Interviewer: The target is a bacterial HEPN domain-containing protein, and the binder is a 64-residue minibinder.

Target sequence: MEDGFLQDIEALAERDGRFSGAAYLFVYDALQHTVEKLGKVSMPREQRHVSGRDLLYGISEHALDQFGPLTRTVFDHWGIRATRDFGEIVFNLVNDNLMTTTEDDRIEDFIDVFNFDEELDWKRRCSEFRRSTTPTPK

Starting binder: SRKELLEYILMETLKSLRRLLKKGEMEVKPSDEELEKFRDIANKKSGKQKKILLKIVDLLKKYA

Structure prediction before any mutation:
Amino acid sequence: MEDGFLQDIEALAERDGRFSGAAYLFVYDALQHTVEKLGKVSMPREQRHVSGRDLLYGISEHALDQFGPLTRTVFDHWGIRATRDFGEIVFNLVNDNLMTTTEDDRIEDFIDVFNFDEELDWKRRCSEFRRSTTPTPK
Amino acid sequence: SRKELLEYILMETLKSLRRLLKKGEMEVKPSDEELEKFRDIANKKSGKQKKILLKIVDLLKKYA
Repeated sequence: MEDGFLQDIEALAERDGRFSGAAYLFVYDALQHTVEKLGKVSMPREQRHVSGRDLLYGISEHALDQFGPLTRTVFDHWGIRATRDFGEIVFNLVNDNLMTTTEDDRIEDFIDVFNFDEELDWKRRCSEFRRSTTPTPK
Repeated sequence: SRKELLEYILMETLKSLRRLLKKGEMEVKPSDEELEKFRDIANKKSGKQKKILLKIVDLLKKYA
């Protein structure tokens, strides 16, 4: 793992102050996940971009795989409350030359793409297993 | 590698959770049922990922 990259991420997160450094690293890792899922790994690096919508759904899938029912707790802990927050992370990474995006990417592509309560409901996403139980009422 | 990056992400998440618990700033608290289901997910992982995820579970249970 490259120490300079990690130091740049931590410095960016501290300078911005809104989101945990872990959130920045997770978005970076989720981009790679999304590129792999869409079959773009064989392309030259400059052609491996994905839409903000594709990235956001890749983030959802990747997070649920790692954190399951705690995904909302982890996101809240990171300072992430809506899909726009992931867009802010993306543009901060791009502005610091830590991630590449297309010229057509805009923050508007990240606004209100999905509702966290609906998209990150791990029980709803796992309903076909029938082994998931409803959590204790609010 | 992707494995090493994920391990780093999980470790940074654990460190950050410890800091928030020290400050009493965590607003979303998982239920005991959610924590046990997460433990099941952690137990399906191996190596450092499993160890870090289980530490996250233990930390959150102690907070609750």

Where do they meet?

Designer: On a mostly helical surface, where the target's nonpolar L25, F26, F67 and L70 are flanked by acidic D29 and E36 and by H77. All structures and outcomes here come from computation, not experiment. Each mutant is built on and compared with the reference, the best design so far.

Interviewer: The binder's loop residue V28 rests against target T73 and D76. What is your verdict on V28K?

Designer: Neutral; predicted binding is flat. Lysine finds no lasting partner, but binder E27 also leaves the like-charged target D76, perhaps offsetting the loss.

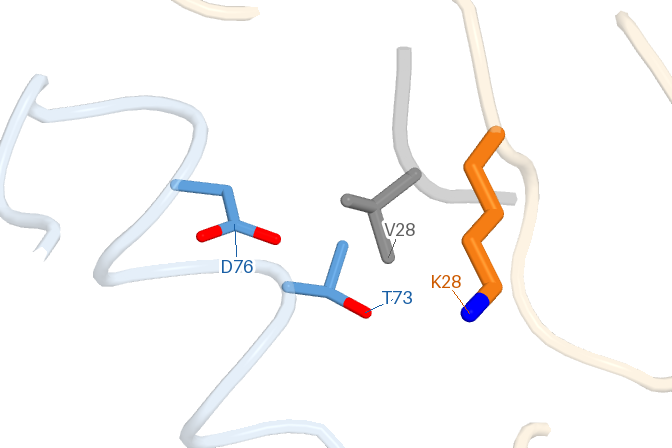
V28K near target T73 and D76, with the old side chain gray, the new one orange and target residues blue. These views use one predicted model apiece and draw its polar contacts as dashes; the discussion ignores those that don't recur across predictions.

Interviewer: E33, in helix 2, has no stable target contact. Does E33Y improve, impair or maintain binding?

Designer: Likely maintains it, by prediction. Tyrosine only grazes target K123, apparently too little to matter.

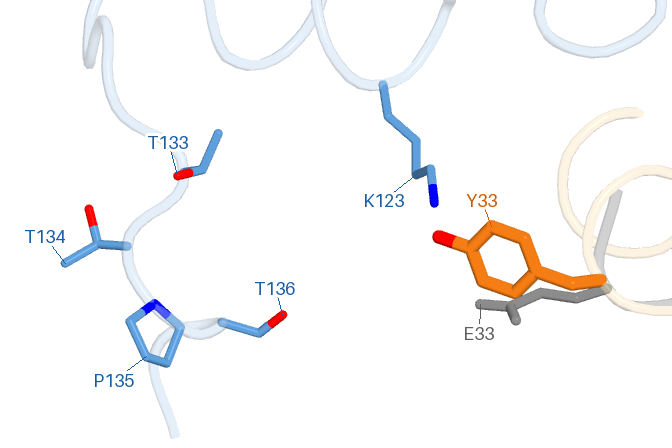
E33Y near target K123.

Interviewer: I9, in helix 1, touches target L25, F26 and D29; E34, in helix 2, touches P69. What would you expect from I9E with E34D?

Designer: I would expect much weaker binding. No reliable bound arrangement emerges. Placing a charge in a largely nonpolar patch beside D29 may be costly, though E34D could contribute.

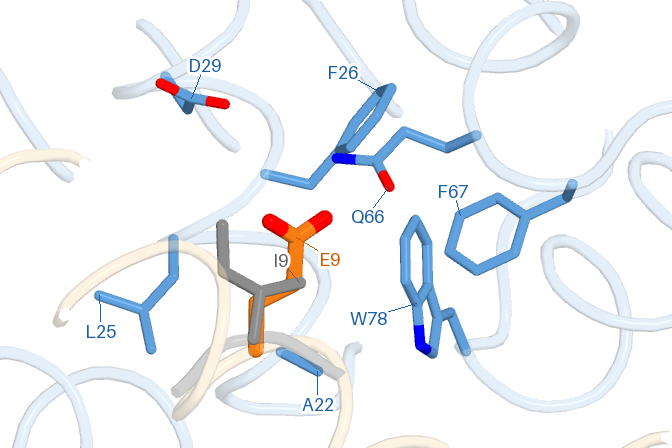
I9E near target L25, F26 and D29.

Interviewer: What verdict would you give I9R, at that same patch, with F38L, where helix 2 meets target F67 and L70?

Designer: Unfavourable; predicted binding drops sharply. The binder cannot be placed with confidence. Arginine may suit the patch poorly, and leucine may fill less space than phenylalanine.

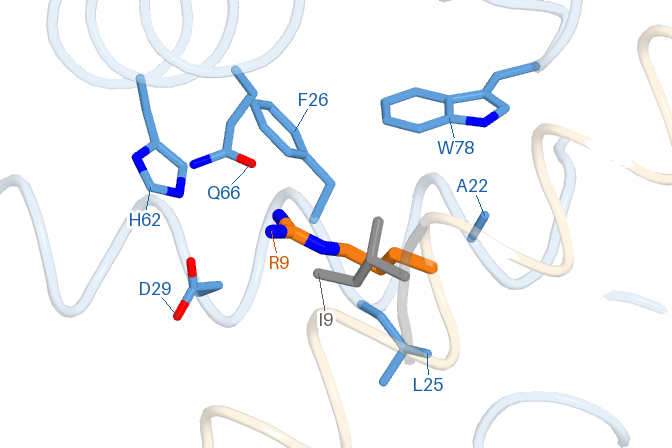
I9R near target L25, F26 and D29.

Interviewer: E4, in helix 1, brushes target M1, while E34 lies against P69. What is your estimate for E4V with E34W?

Designer: Likely impairs binding greatly in the model, leaving the docking uncertain. Tryptophan might crowd P69, but its effect is not isolated.

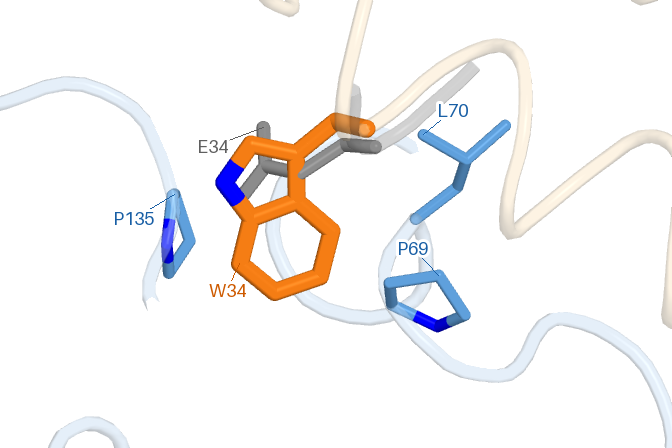
E34W laid onto the reference pose, near target P69 and L70.

Interviewer: K37, in helix 2, touches target W122, and loop residue K45 forms a salt bridge with D65. What might K37I with K45T do?

Designer: Probably nothing to predicted binding. Isoleucine reaches both P69 and W122, and binder V28 gains a backbone hydrogen bond to target T73. These may balance the lost salt bridge.

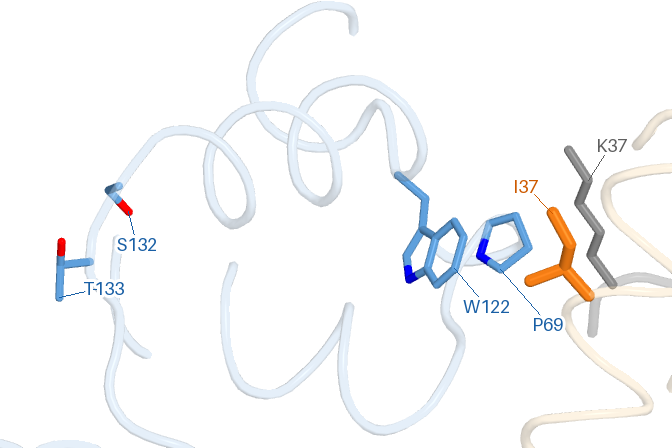
K37I near target P69 and W122.

Interviewer: And your verdict on E34R with K45T, changing the residues that meet target P69 and D65?

Designer: Unfavourable; computed binding falls steeply, with no dependable placement. Since K45T is tolerated alongside K37I, suspicion falls on E34R, although the P69 contact alone does not explain it.

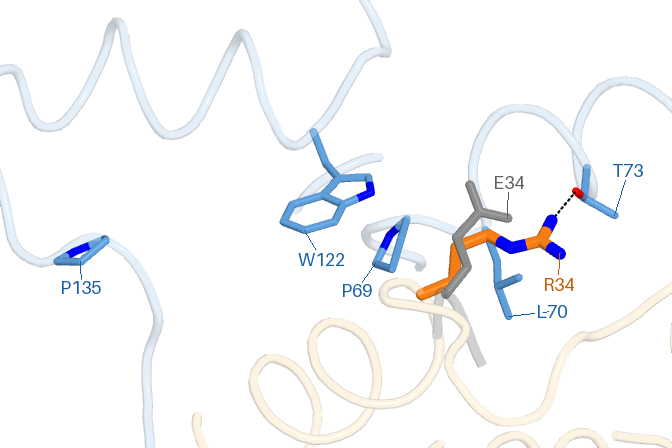
E34R near target P69 and W122.

Interviewer: R2, in helix 1, forms salt bridges with target D29 and E36 and touches Q32. How do you rate R2L together with I9W at the L25 and F26 patch?

Designer: Likely impairs binding, by prediction. The new contacts are uncertain; lost charge pairing and an oversized ring are both plausible causes.

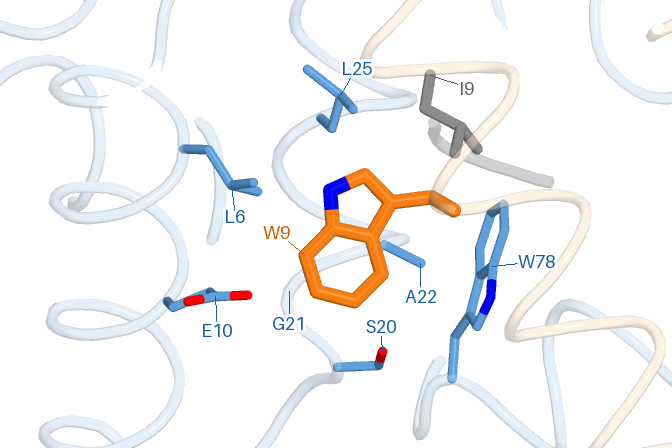
I9W near target A22, L25 and W78.

Interviewer: In helix 1, binder L6 touches target Q66, and L17 touches H77. What should L6S with L17E do?

Designer: Probably weaken modelled binding. No trustworthy pose results, perhaps because two nonpolar contacts become polar at once.

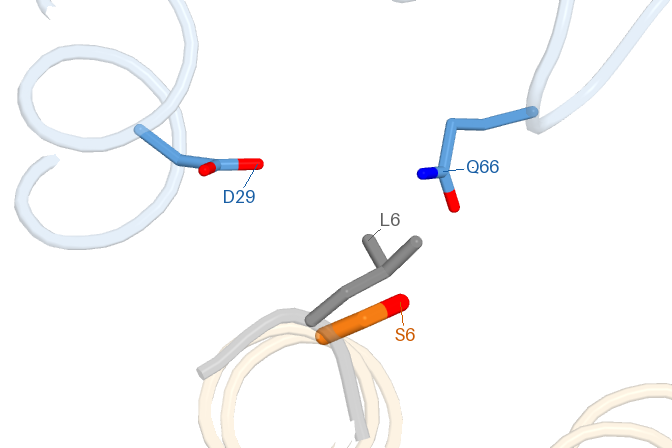
L6S near target D29 and Q66.

Interviewer: F38 sits against target F67 and L70. How do you judge F38M?

Designer: Favourable; predicted binding goes up, and this becomes the reference. Methionine keeps both contacts and adds P69, suggesting that a flexible chain follows this surface better than a rigid ring.

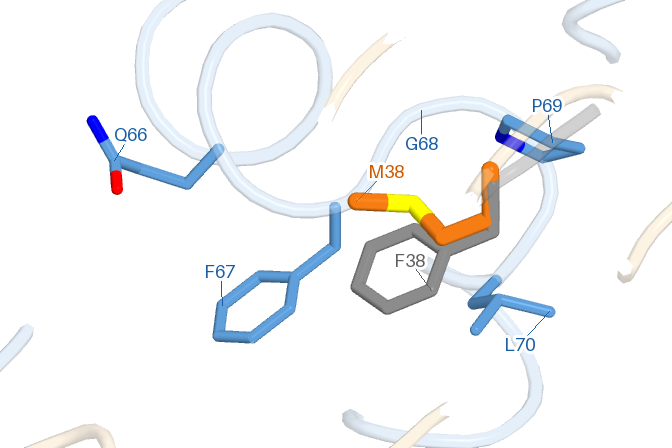
F38M near target F67, P69 and L70.

Interviewer: L17 leans on target H77, while K45 bonds to both the side chain and backbone of D65. Estimate the effect of L17M with K45S.

Designer: Likely improves binding, by a large predicted margin; both mutations join the reference. M17 touches target V74 and H77, with a backbone hydrogen bond to H77, while S45 has no persistent contact. Better packing may outweigh the lost bridge, but neither mutation can take sole credit.

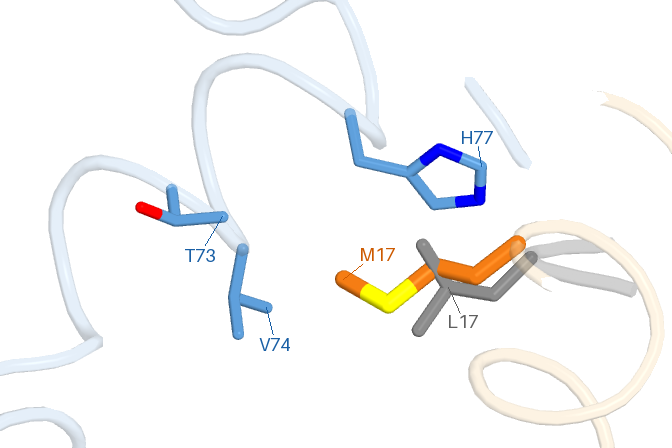
L17M near target V74 and H77.

Interviewer: L5, in helix 1, touches target M1, L25 and D29; I41, in helix 2, touches W122. What do you expect of L5S with I41T?

Designer: Much weaker binding is expected, and the binder has no clear placement. Small polar side chains probably remove nonpolar packing from both helices.

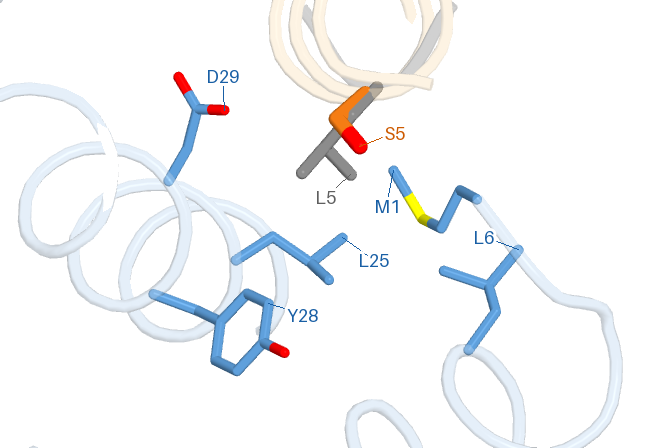
L5S near target M1, L25 and D29.

Interviewer: R2 still pairs with target D29 and E36 and touches Q32. What is the verdict on R2L alone?

Designer: Unfavourable; predicted binding goes far down. Leucine keeps only Q32. As a single mutation, this points to the salt bridges as an important anchor.

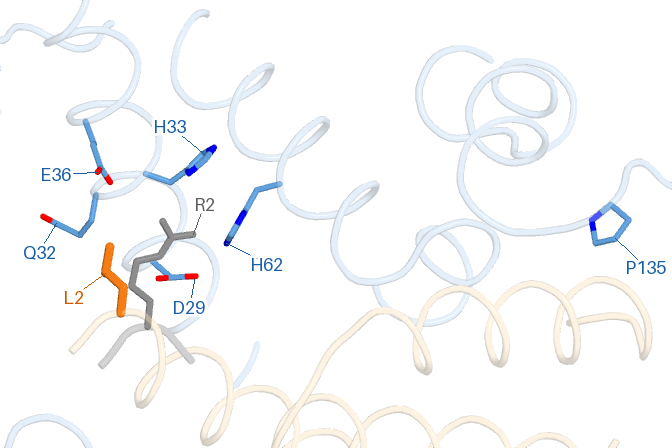
R2L near target D29, Q32 and E36.

Interviewer: M17 meets target V74 and H77, and L20, also in helix 1, meets H77. What is your estimate for M17T with L20Y?

Designer: Likely impairs modelled binding severely. Threonine hydrogen-bonds to H77 and tyrosine to D76, but position 17 loses V74, and binder S16 switches its hydrogen bond from target H77 to S20. The new polar contacts seem a poor substitute for the old fit.

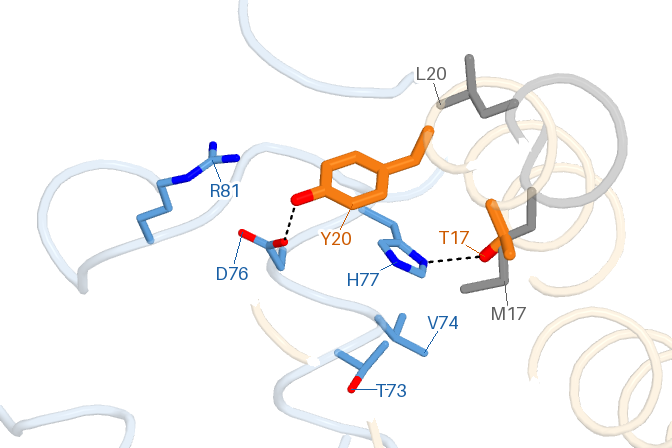
M17T and L20Y near target V74, D76 and H77.

Interviewer: L53, in helix 3, only skims target Q66. What would L53P do, if anything?

Designer: Probably weaken binding greatly, by prediction. Proline touches Q66, but the binder shifts. Despite some new packing, R2 loses target E36, L6 loses Q66 and I9 loses W78. Proline probably distorts the helix, with effects across the interface.

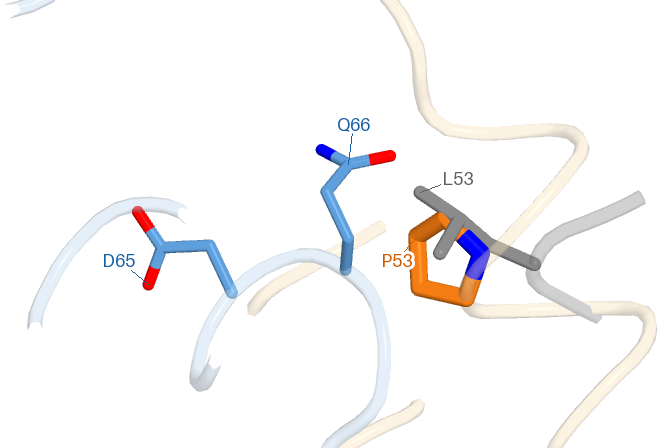
L53P near target D65 and Q66, with the old binder laid onto the new pose.

Interviewer: I9 now lies against target L25, F26 and W78, while K37 brushes P69. Your verdict on I9V with K37Y?

Designer: Unfavourable; computed binding goes down. Valine keeps the same partners, and tyrosine reaches target P69, W122 and C126, but binder I41 loses W122. Valine may fit more loosely, or tyrosine may displace a useful contact.

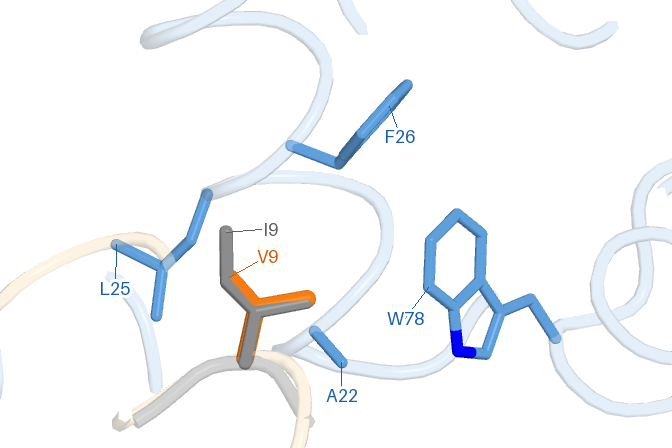
I9V near target L25, F26 and W78.

Interviewer: Binder L6 touches target D29, H62 and Q66, and I41 touches W122. Does L6M with I41F improve, impair or maintain binding?

Designer: Likely improves it in the model, and both enter the reference. M6 meets target F26, H62, Q66 and F67, while F41 covers Q66 through P69 as well as W122. Binder P30 and E34 lose contacts, but the broader packing apparently outweighs that. The gain belongs to the pair.

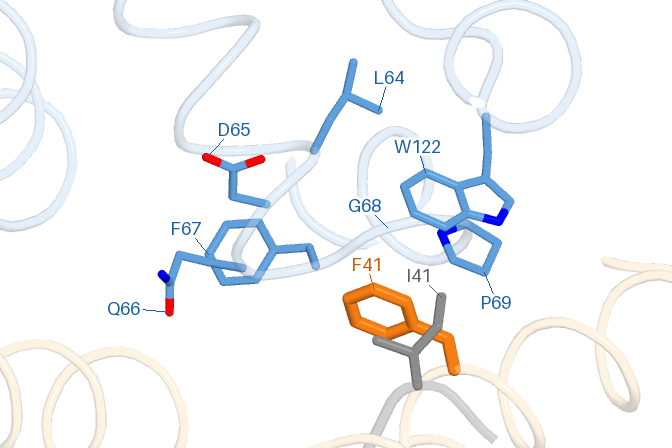
I41F near target Q66, F67, G68, P69 and W122.

Interviewer: In helix 3, Q49 hydrogen-bonds to target Q66, and L53 grazes Q66 and L70. What would you expect from Q49T with L53H?

Designer: I would expect weaker binding. Threonine loses the contact, while histidine bonds to the backbone of Q66. That exchange may not repay the cost of replacing leucine with a polar ring.

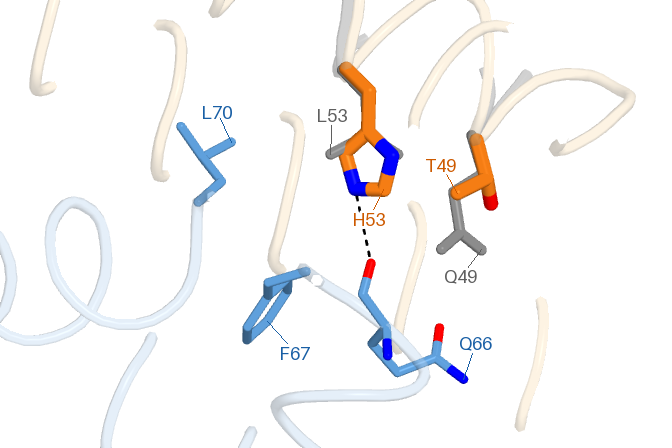
Q49T and L53H near target Q66, F67 and L70.

Interviewer: In helix 1, Y8 rests on the target's L6 and L25, and L10 on F67. How do you judge Y8M with L10W?

Designer: Unfavourable; predicted binding falls a long way. M8 loses L25, while W10 keeps F67 and adds Q66. Binder L5, M6 and Q49 lose target M1, H62 and Q66 respectively, suggesting that the changed shapes disturb neighbouring contacts.

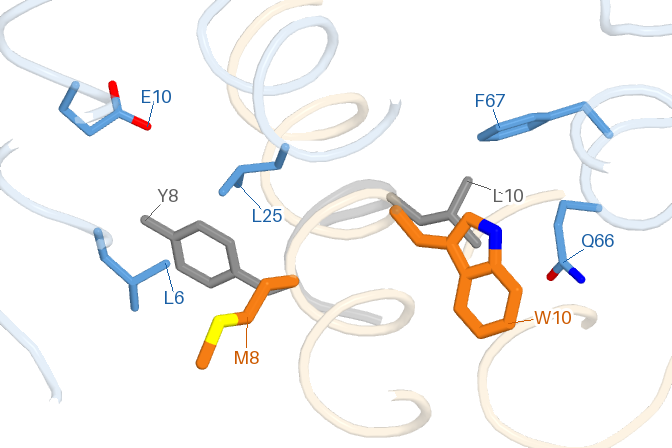
Y8M and L10W near target L6, L25, Q66 and F67.

Interviewer: Which design ranks best overall?

Designer: The one carrying L6M, L17M, F38M, I41F and K45S. Its predicted binding is far better than the starting binder's, and its interface is confidently modelled.

Final binder: SRKELMEYILMETLKSMRRLLKKGEMEVKPSDEELEKMRDFANKSSGKQKKILLKIVDLLKKYA

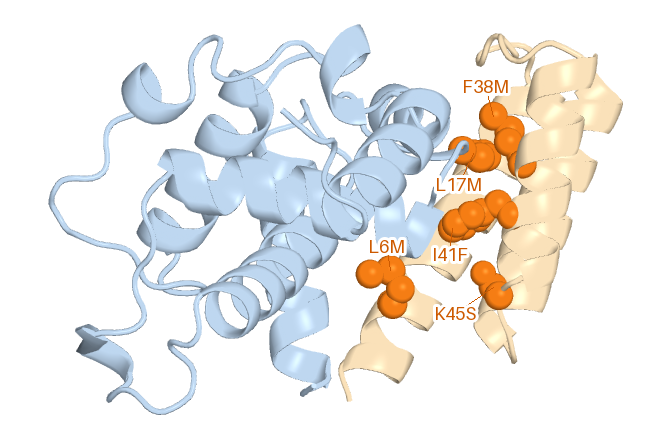
The final complex, with the target pale blue, the binder pale orange and side chains that differ from the start as orange spheres.

Interviewer: What does this target want from a binder?

Designer: The predictions favour arginine at binder position 2, pairing with target D29 and E36, followed by a nonpolar face of L5, M6, Y8, I9 and L10 over the target's L25, F26, F67 and W78. Further along, binder T13 and S16 hydrogen-bond to target W78 and H77, and methionine at 17 fits against V74 and H77. In helix 2, they favour flexible methionine at 38 and an aromatic ring at 41, around target P69, L70 and W122. The salt bridge from position 45 appears dispensable.

They argue most directly against losing R2 or putting proline at 53. Paired mutations also caution against charge or size changes at 9, polar residues at 5, 6, 17 and 41, reshaping 8 and 10, and replacing E34. Extra contacts look useful chiefly when the main anchors stay in place.